User: The target is an RNA polymerase subunit H/Rpb5 C-terminal domain-containing protein from unclassified Candidatus Micrarchaeota.

Target sequence: MSEKNSEPTVHILVPKMEVASATDVEALCSKHGISIENLPRIRVTDHALIPIGPKVGDIIKVFRQSPTTGDESLYYRLVVE

Starting antibody Fv, with heavy (HC) and light (LC) chains each numbered sequentially: VH: QVQLVQSGAEVKKPGSSVKVSCKASGGSISDGYISWVRQAPGQGLEWMGWIIPASGTTNYAQKFQGRVIITADESSNTAYMELNSLKSEDTAVYYCAKRSIKFNPFFAMIRISKRIIWGQGTMVTVSS VL: DIVLTQTPLSLPVSLGDQASISCRSSQSLLSNFGSYRLHWYLQKPGQSPKLLIYKASNRASGVPDRFSGSGSGTDFTLKISRVEAEDLGVYFCSQIGSDFRWTFGAGTKLELK

Here is the predicted structure of the unmutated complex.
């Protein structure tokens, strides 16, 4: 099955998400001492993942920003069943 | 409150090297990255490179590749910028600037601050 | 690398005038976080730059409301509705990419006629 995402659906409240590259994951784990197994999880069936179409075992990057501070937050989630 | 204090002004001869220090207080240099930016008299700002002190990873502007060395010493909470083979056009005020990037392991989240903290600047004069 | 082009490079004004400064980027500045990563600074002689506007349109803490930023994509504007003596100095736009590489506009000197 193709790994490319379908064109994103426009949603006012949905943050941008993308599948993390192998380089992204390596940096996260080595820099911060994180094991993939300990990442917070998101189900492969989660509606937010529909535009992305990831597989179980993929790591998702979620891009958010604070409206009050202007700080940006990058979250990592492990795709599970 | 993080503050950055830089080393004092320097006068250098062409062909020599300069090493400017940037000491952080009120926070760790390891919580993000430190950029170096210079400004020649009457000119605009010019980015030279950055370092991520926690890993030692650096990234240099192409103009300075091969002449600039950016380092960090976590034990003294200090970053350094060394510029080699100095020329008169390297006369400038050199700034360090820090941006905090903090990891929250509970949320597996990296927070990137909008705030950039600038050092006071270090005048480096290159004259014969 | 992204190039930022500011116009004008010098902007002579009288106190009380409106002032407008343009910054054009060689590429879209829309970030994955959903904001434009274009920022405006004011630098006075002998001082480090001070942040005025972040993410195109947000005033930094303590910045008077006579300063406003606007724009999207590649075209951005800083406006000062009524110039005061304390506003004189050099204004520049900047952006930091996802790789933390930093680009600056050449600067606009706001000065008295």
């Amino acid at each position: 099955m193709s790994e490319k995402n379908s064109e994103p659906t426009v949603h006012i409240l949905v943050p941008k998400m993308e599948v993390a590259s192998a380089t992204d994951v390596e940096a996260l784990c080595s820099k911060h001492g994180i094991s993939i197994e300990n990442l917070p999880r998101i189900r492969v069936t989660d509606h937010a993942l529909i535009p992305i179409g990831p597989k179980v075992g993929d790591i998702i990057k979620v891009f958010r920003q604070s409206p009050t501070t202007g700080d940006e937050s990058l979250y990592y989630r492990l795709v599970v069943e | 409150q993080v503050q950055l204090v830089q080393s004092g002004a320097e006068v250098k001869k062409p062909g020599s090297s300069v090493k400017v220090s940037c000491k952080a207080s009120g926070g760790s240099i390891s919580d993000g990255y430190i950029s170096w930016v210079r400004q020649a008299p009457g000119q605009g700002l010019e980015w030279m490179g950055w370092i991520i002190p926690a890993s030692g990873t650096t990234n240099y502007a192409q103009k300075f590749q091969g002449r600039v060395i950016i380092t960090a010493d976590e034990s003294s909470n200090t970053a350094y910028m060394e510029l080699n083979s100095l020329k008169s056009e390297d006369t400038a005020v050199y700034y360090c600037a820090k941006r905090s990037i903090k990891f929250n392991p509970f949320f597996a989240m990296i927070r990137i601050s909008k705030r950039i903290i600038w050092g006071q600047g270090t005048m480096v004069t290159v004259s014969s | 690398d992204i190039v930022l082009t500011q116009t004008p490079l010098s902007l002579p004004v009288s106190l009380g005038d409106q002032a407008s400064i343009s910054c054009r980027s060689s590429q879209s500045l829309l970030s994955n976080f959903g904001s434009y990563r274009l920022h405006w600074y004011l630098q006075k002689p002998g001082q480090s730059p001070k942040l005025l506007i972040y993410k195109a349109s947000n005033r930094a803490s303590g910045v008077p409301d006579r300063f406003s930023g606007s724009g999207s994509g590649t075209d951005f504007t800083l406006k000062i509705s009524r110039v005061e003596a304390e506003d004189l100095g050099v204004y520049f736009c900047s952006q930091i990419g996802s790789d933390f590489r930093w680009t600056f506009g050449a600067g606009t000197k706001l000065e008295l006629k």

Reply: Every structure and outcome here is a computed prediction, with no binding measurements behind it.

User: The first round combines HC S55T and HC M109R. What happens?

Reply: The pair is predicted to improve binding and becomes the running best. In CDR-H2, HC Thr55 rests against target Lys31, where serine had no steady contact. In CDR-H3, HC Arg109 lies against target Ser73 and Tyr75, as the similarly long, flexible methionine did. Neither substitution can be credited alone.

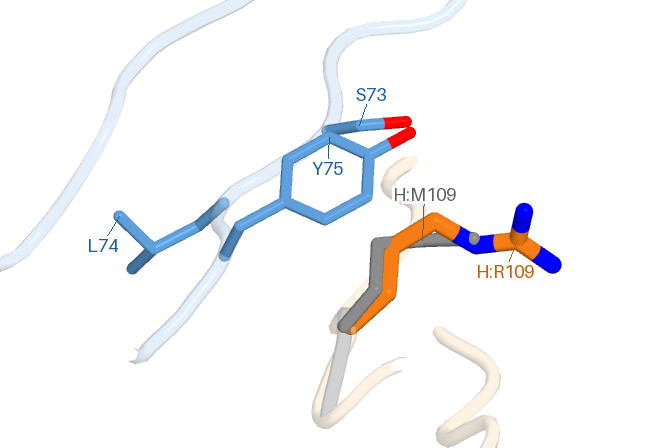
HC M109R beside target Ser73, Leu74 and Tyr75, with the old side chain gray, the new one orange and target residues blue. Throughout, dashed lines are the polar contacts of just the one model drawn; the discussion ignores those that don't recur across predictions.

User: What about HC R109G with LC N32S?

Reply: Predicted affinity decreases sharply, so both are dropped. Glycine has no side chain to lay against target Ser73 and Tyr75, and HC Thr55 loses target Lys31. In CDR-L1, LC Ser32 keeps asparagine's hydrogen bond to target Lys16 and its packing against Lys16 and Phe63. That points toward the glycine, although the effects are not separated.

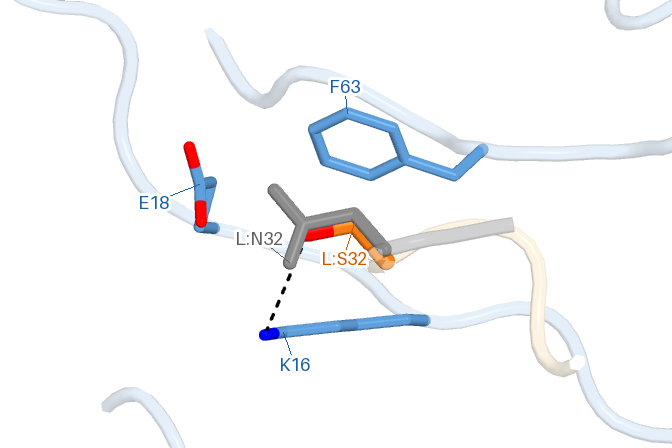
LC N32S with target Lys16, Glu18 and Phe63.

User: How does HC I112H fare?

Reply: It ranks worse than the running best, and isoleucine stays. Both residues form a backbone-to-backbone hydrogen bond with target Glu72 from CDR-H3, so the contacts leave the decline unexplained.

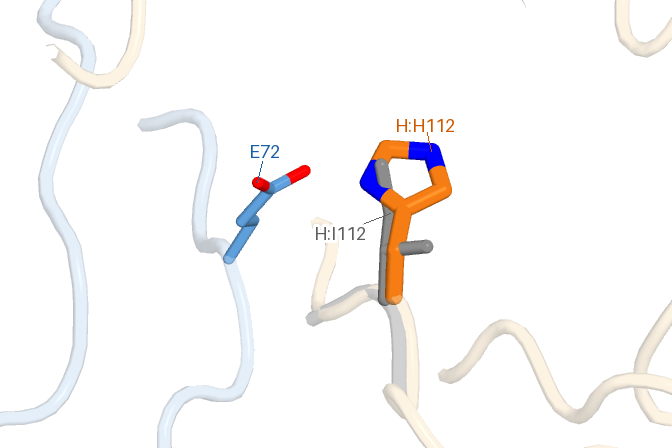
HC I112H beside target Glu72.

User: And HC R109Y?

Reply: This is predicted to impair binding severely, so arginine remains. Tyrosine still meets target Tyr75 but loses Ser73, and nearby HC Phe107 no longer packs against target Tyr75. A rigid ring may disrupt a space that slender methionine or arginine can share with that neighbor.

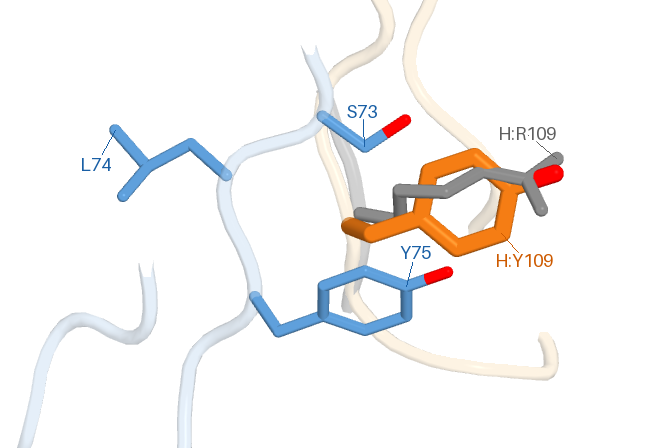
HC R109Y with target Ser73, Leu74 and Tyr75.

User: What does HC K114N do?

Reply: Predicted affinity increases, and the substitution joins the running best. Like lysine, this CDR-H3 asparagine hydrogen-bonds to the backbone of target Thr69, sits against Gly70 and bonds to Asp71 through its own backbone. Elsewhere, LC Arg37 gains a salt bridge with target Glu72, while HC Thr55 loses target Lys31. The benefit may be indirect, with a shorter, neutral side chain letting the new charge pair form.

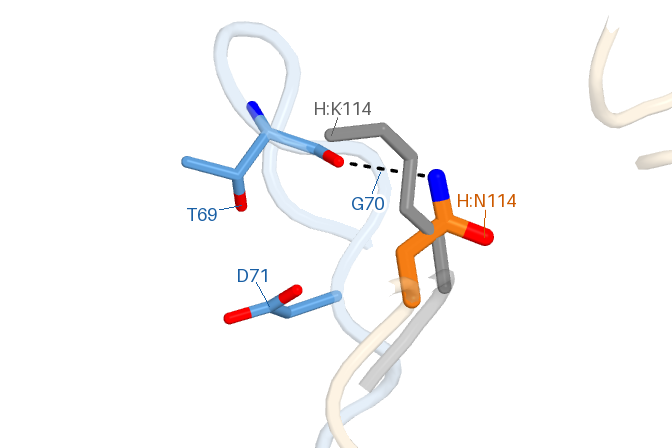
HC K114N with target Thr69, Gly70 and Asp71.

User: Next is HC I112Y.

Reply: Tyrosine is predicted to boost binding and is carried forward. It keeps the backbone hydrogen bond with target Glu72 and also packs against that residue. Its broad ring plausibly covers the glutamate's carbon stem in a way that neither isoleucine nor the smaller histidine ring does.

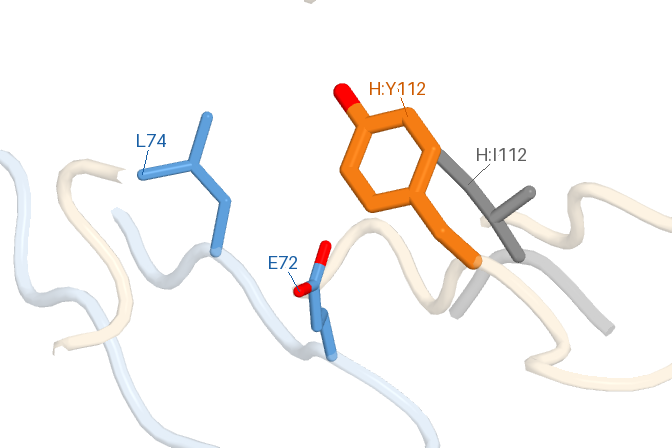
HC I112Y beside target Glu72 and Leu74.

User: What follows from HC F103Q?

Reply: Predicted binding is greatly reduced, and phenylalanine stays. Its ring spans target Leu28, His32 and Ile34 from CDR-H3, whereas glutamine reaches only His32. New packing of HC Ala108 against target Tyr76 and HC Ile110 against target His32 does not compensate. A polar amide seems a poor cover for this largely hydrophobic patch.

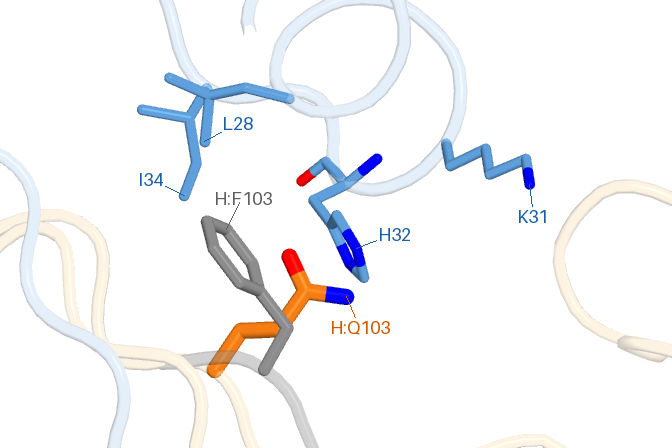
HC F103Q with target Leu28, Lys31, His32 and Ile34.

User: And HC P105V, in the same loop?

Reply: Predicted binding is essentially unchanged, so proline is retained. Valine settles against target Ile34, which proline only grazes. The pairing is chemically reasonable, but the added hydrophobic contact brings no clear gain.

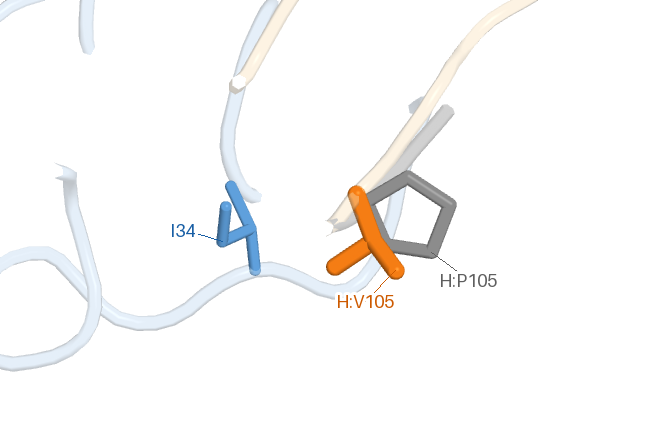
HC P105V beside target Ile34.

User: How about HC P105L together with LC F33H?

Reply: The combination is predicted to diminish binding, and neither is kept. HC Leu105 contacts target Ile34, but HC Phe103 loses that residue. In CDR-L1, LC His33 preserves phenylalanine's packing against target Phe63, Arg64, Glu72 and Ser73 and its backbone bond to Gln65. It adds a hydrogen bond to the Ser73 backbone but gives up Leu74, and LC Lys55 stops packing against target Gly70. Lost packing may outweigh the gains, with either substitution potentially responsible.

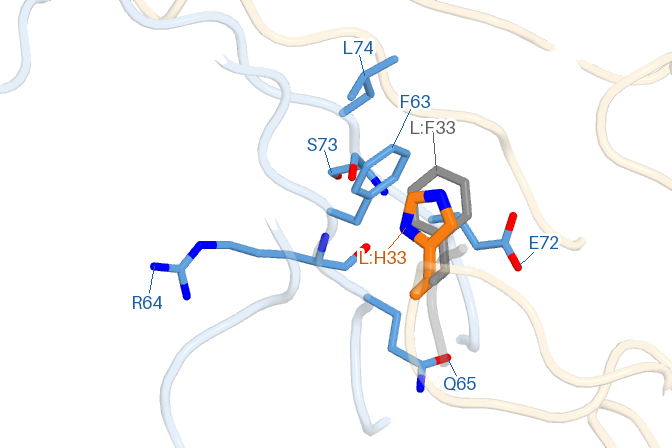
LC F33H among target Phe63, Arg64, Gln65, Glu72, Ser73 and Leu74.

User: What is the result of HC F107M?

Reply: It ranks about level with the running best, which keeps phenylalanine. Methionine preserves both the packing against target Tyr75 and the backbone hydrogen bond to Arg77. This CDR-H3 position apparently accepts a sizeable hydrophobic side chain without a ring.

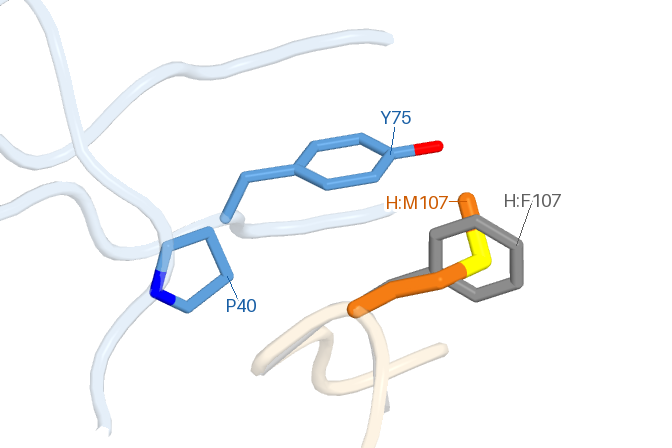
HC F107M with target Pro40 and Tyr75.

User: The next round pairs HC Y112K with HC S113R.

Reply: Predicted affinity hardly moves, and the pair is not adopted. HC Lys112 keeps the backbone bond with target Glu72 and trades tyrosine's packing for a salt bridge. HC Arg113 forms a salt bridge with target Asp71, which serine only skims.

Meanwhile, HC Arg111 stops packing against target Asp71, LC Phe33 exchanges packing on target Leu74 for Gln65, and LC Tyr54 gains a hydrogen bond to the backbone of target Thr68. The charge pairs may just offset the lost packing and the cost of shedding water.

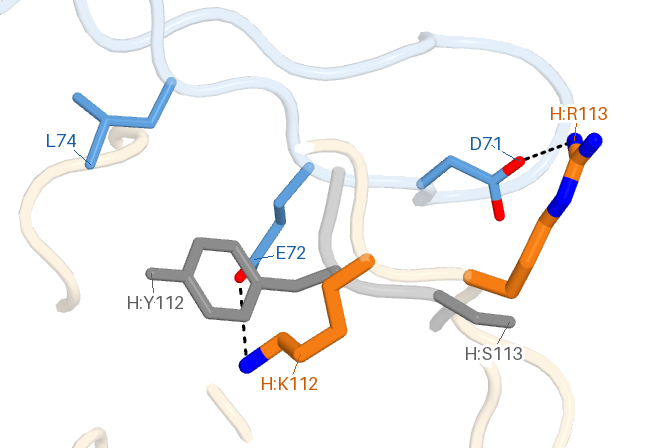
HC Y112K and HC S113R with target Asp71, Glu72 and Leu74.

User: What about HC S113I?

Reply: Predicted binding stays about the same, and serine remains. Isoleucine, too, only brushes target Asp71, so its hydrophobic bulk finds little use. LC Tyr54 gains a hydrogen bond to the backbone of target Thr68, while HC Phe103 loses target Ile34.

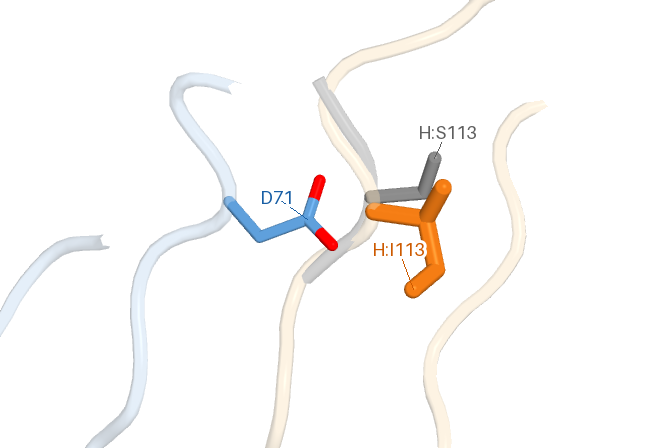
HC S113I beside target Asp71.

User: How does LC Y54N do?

Reply: It ranks much the same as the running best and is left out. This framework tyrosine lies at the fringe of target Thr68, Thr69 and Gly70, and the shorter asparagine makes no lasting contact. LC Phe33 loses its backbone bond to target Gln65 and LC Lys55 its packing against target Gly70, with no evident net cost.

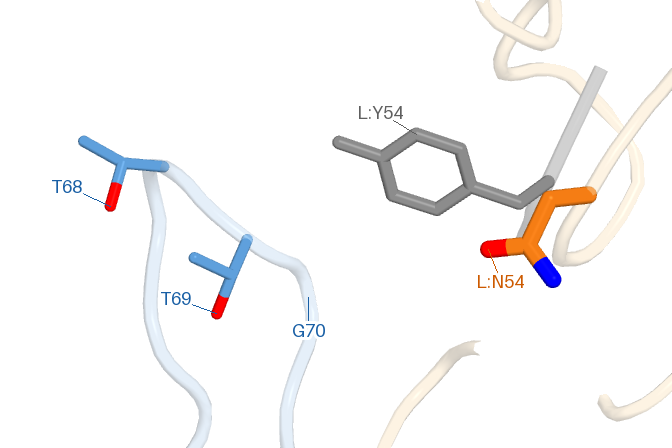
LC Y54N near target Thr68, Thr69 and Gly70.

User: And LC G34V?

Reply: Predicted affinity decreases, so glycine stays. It lightly touches target Gln65, and valine makes only glancing contact with Gln65 and Lys16. Next door, LC Ser35 loses its hydrogen bond to target Gln65. A branched side chain may restrict a CDR-L1 shape that glycine permits.

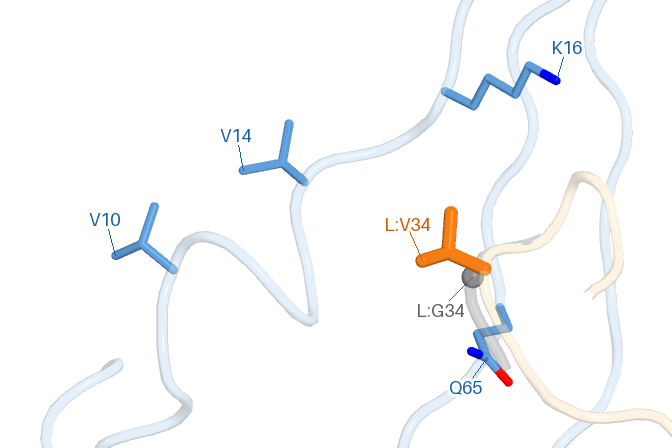
LC G34V with target Val10, Val14, Lys16 and Gln65.

User: What happens with LC N32L?

Reply: Leucine is predicted to impair binding and is set aside. It packs against target Lys16 and Phe63 as asparagine does, but its side chain cannot hydrogen-bond to Lys16. LC Ser35 also loses its bond to target Gln65. A polar group seems useful here; serine kept the Lys16 bond, though it appears only in a pair that ranks far worse.

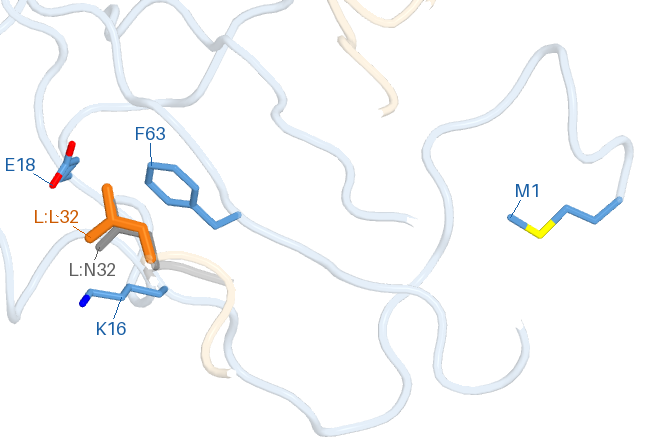
LC N32L with target Met1, Lys16, Glu18 and Phe63.

User: Which design is best overall?

Reply: The one carrying HC S55T, M109R, I112Y and K114N, with the LC unchanged. It ranks far better than the start, and its interface is predicted with confidence.

Its sequence is: VH: QVQLVQSGAEVKKPGSSVKVSCKASGGSISDGYISWVRQAPGQGLEWMGWIIPATGTTNYAQKFQGRVIITADESSNTAYMELNSLKSEDTAVYYCAKRSIKFNPFFARIRYSNRIIWGQGTMVTVSS VL: DIVLTQTPLSLPVSLGDQASISCRSSQSLLSNFGSYRLHWYLQKPGQSPKLLIYKASNRASGVPDRFSGSGSGTDFTLKISRVEAEDLGVYFCSQIGSDFRWTFGAGTKLELK

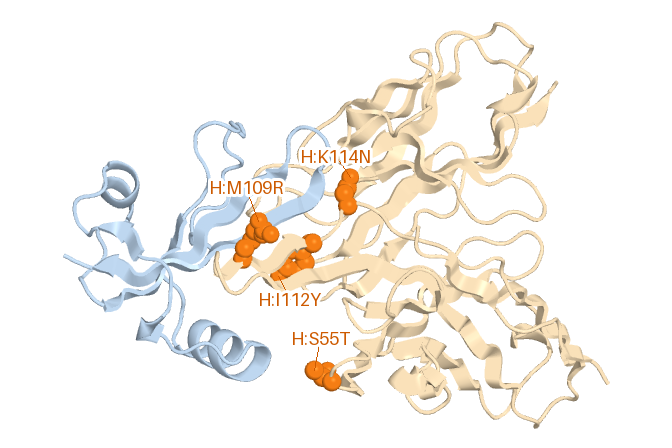
The whole final complex, with the target pale blue, the binder pale orange and side chains that differ from the start as orange spheres.

User: What does this target want from a binder?

Reply: The predictions favor a CDR-H3 that runs along the target's strand, with HC Ala108, Ile110 and Tyr112 pairing backbones with target Tyr76, Leu74 and Glu72. They favor phenylalanine at HC 103 over target Leu28, His32 and Ile34, phenylalanine or methionine at HC 107, and a long, flexible side chain at HC 109 against target Ser73 and Tyr75. Tyrosine suits HC 112, and small, neutral asparagine suits HC 114.

On the LC, the favored design has polar Asn32 bonding to target Lys16, Phe33 covering target Phe63 and Leu74, and Gly34 beside Ser35, which bonds to target Gln65. LC Arg37 and Lys55 supply positive charge for target Glu72.

The predictions argue against glutamine at HC 103, tyrosine and probably glycine at HC 109, histidine at HC 112, leucine at LC 32 and valine at LC 34. Extra contacts at HC 105 or 113 show no predicted advantage, so preserving the central packing and hydrogen bonds comes first.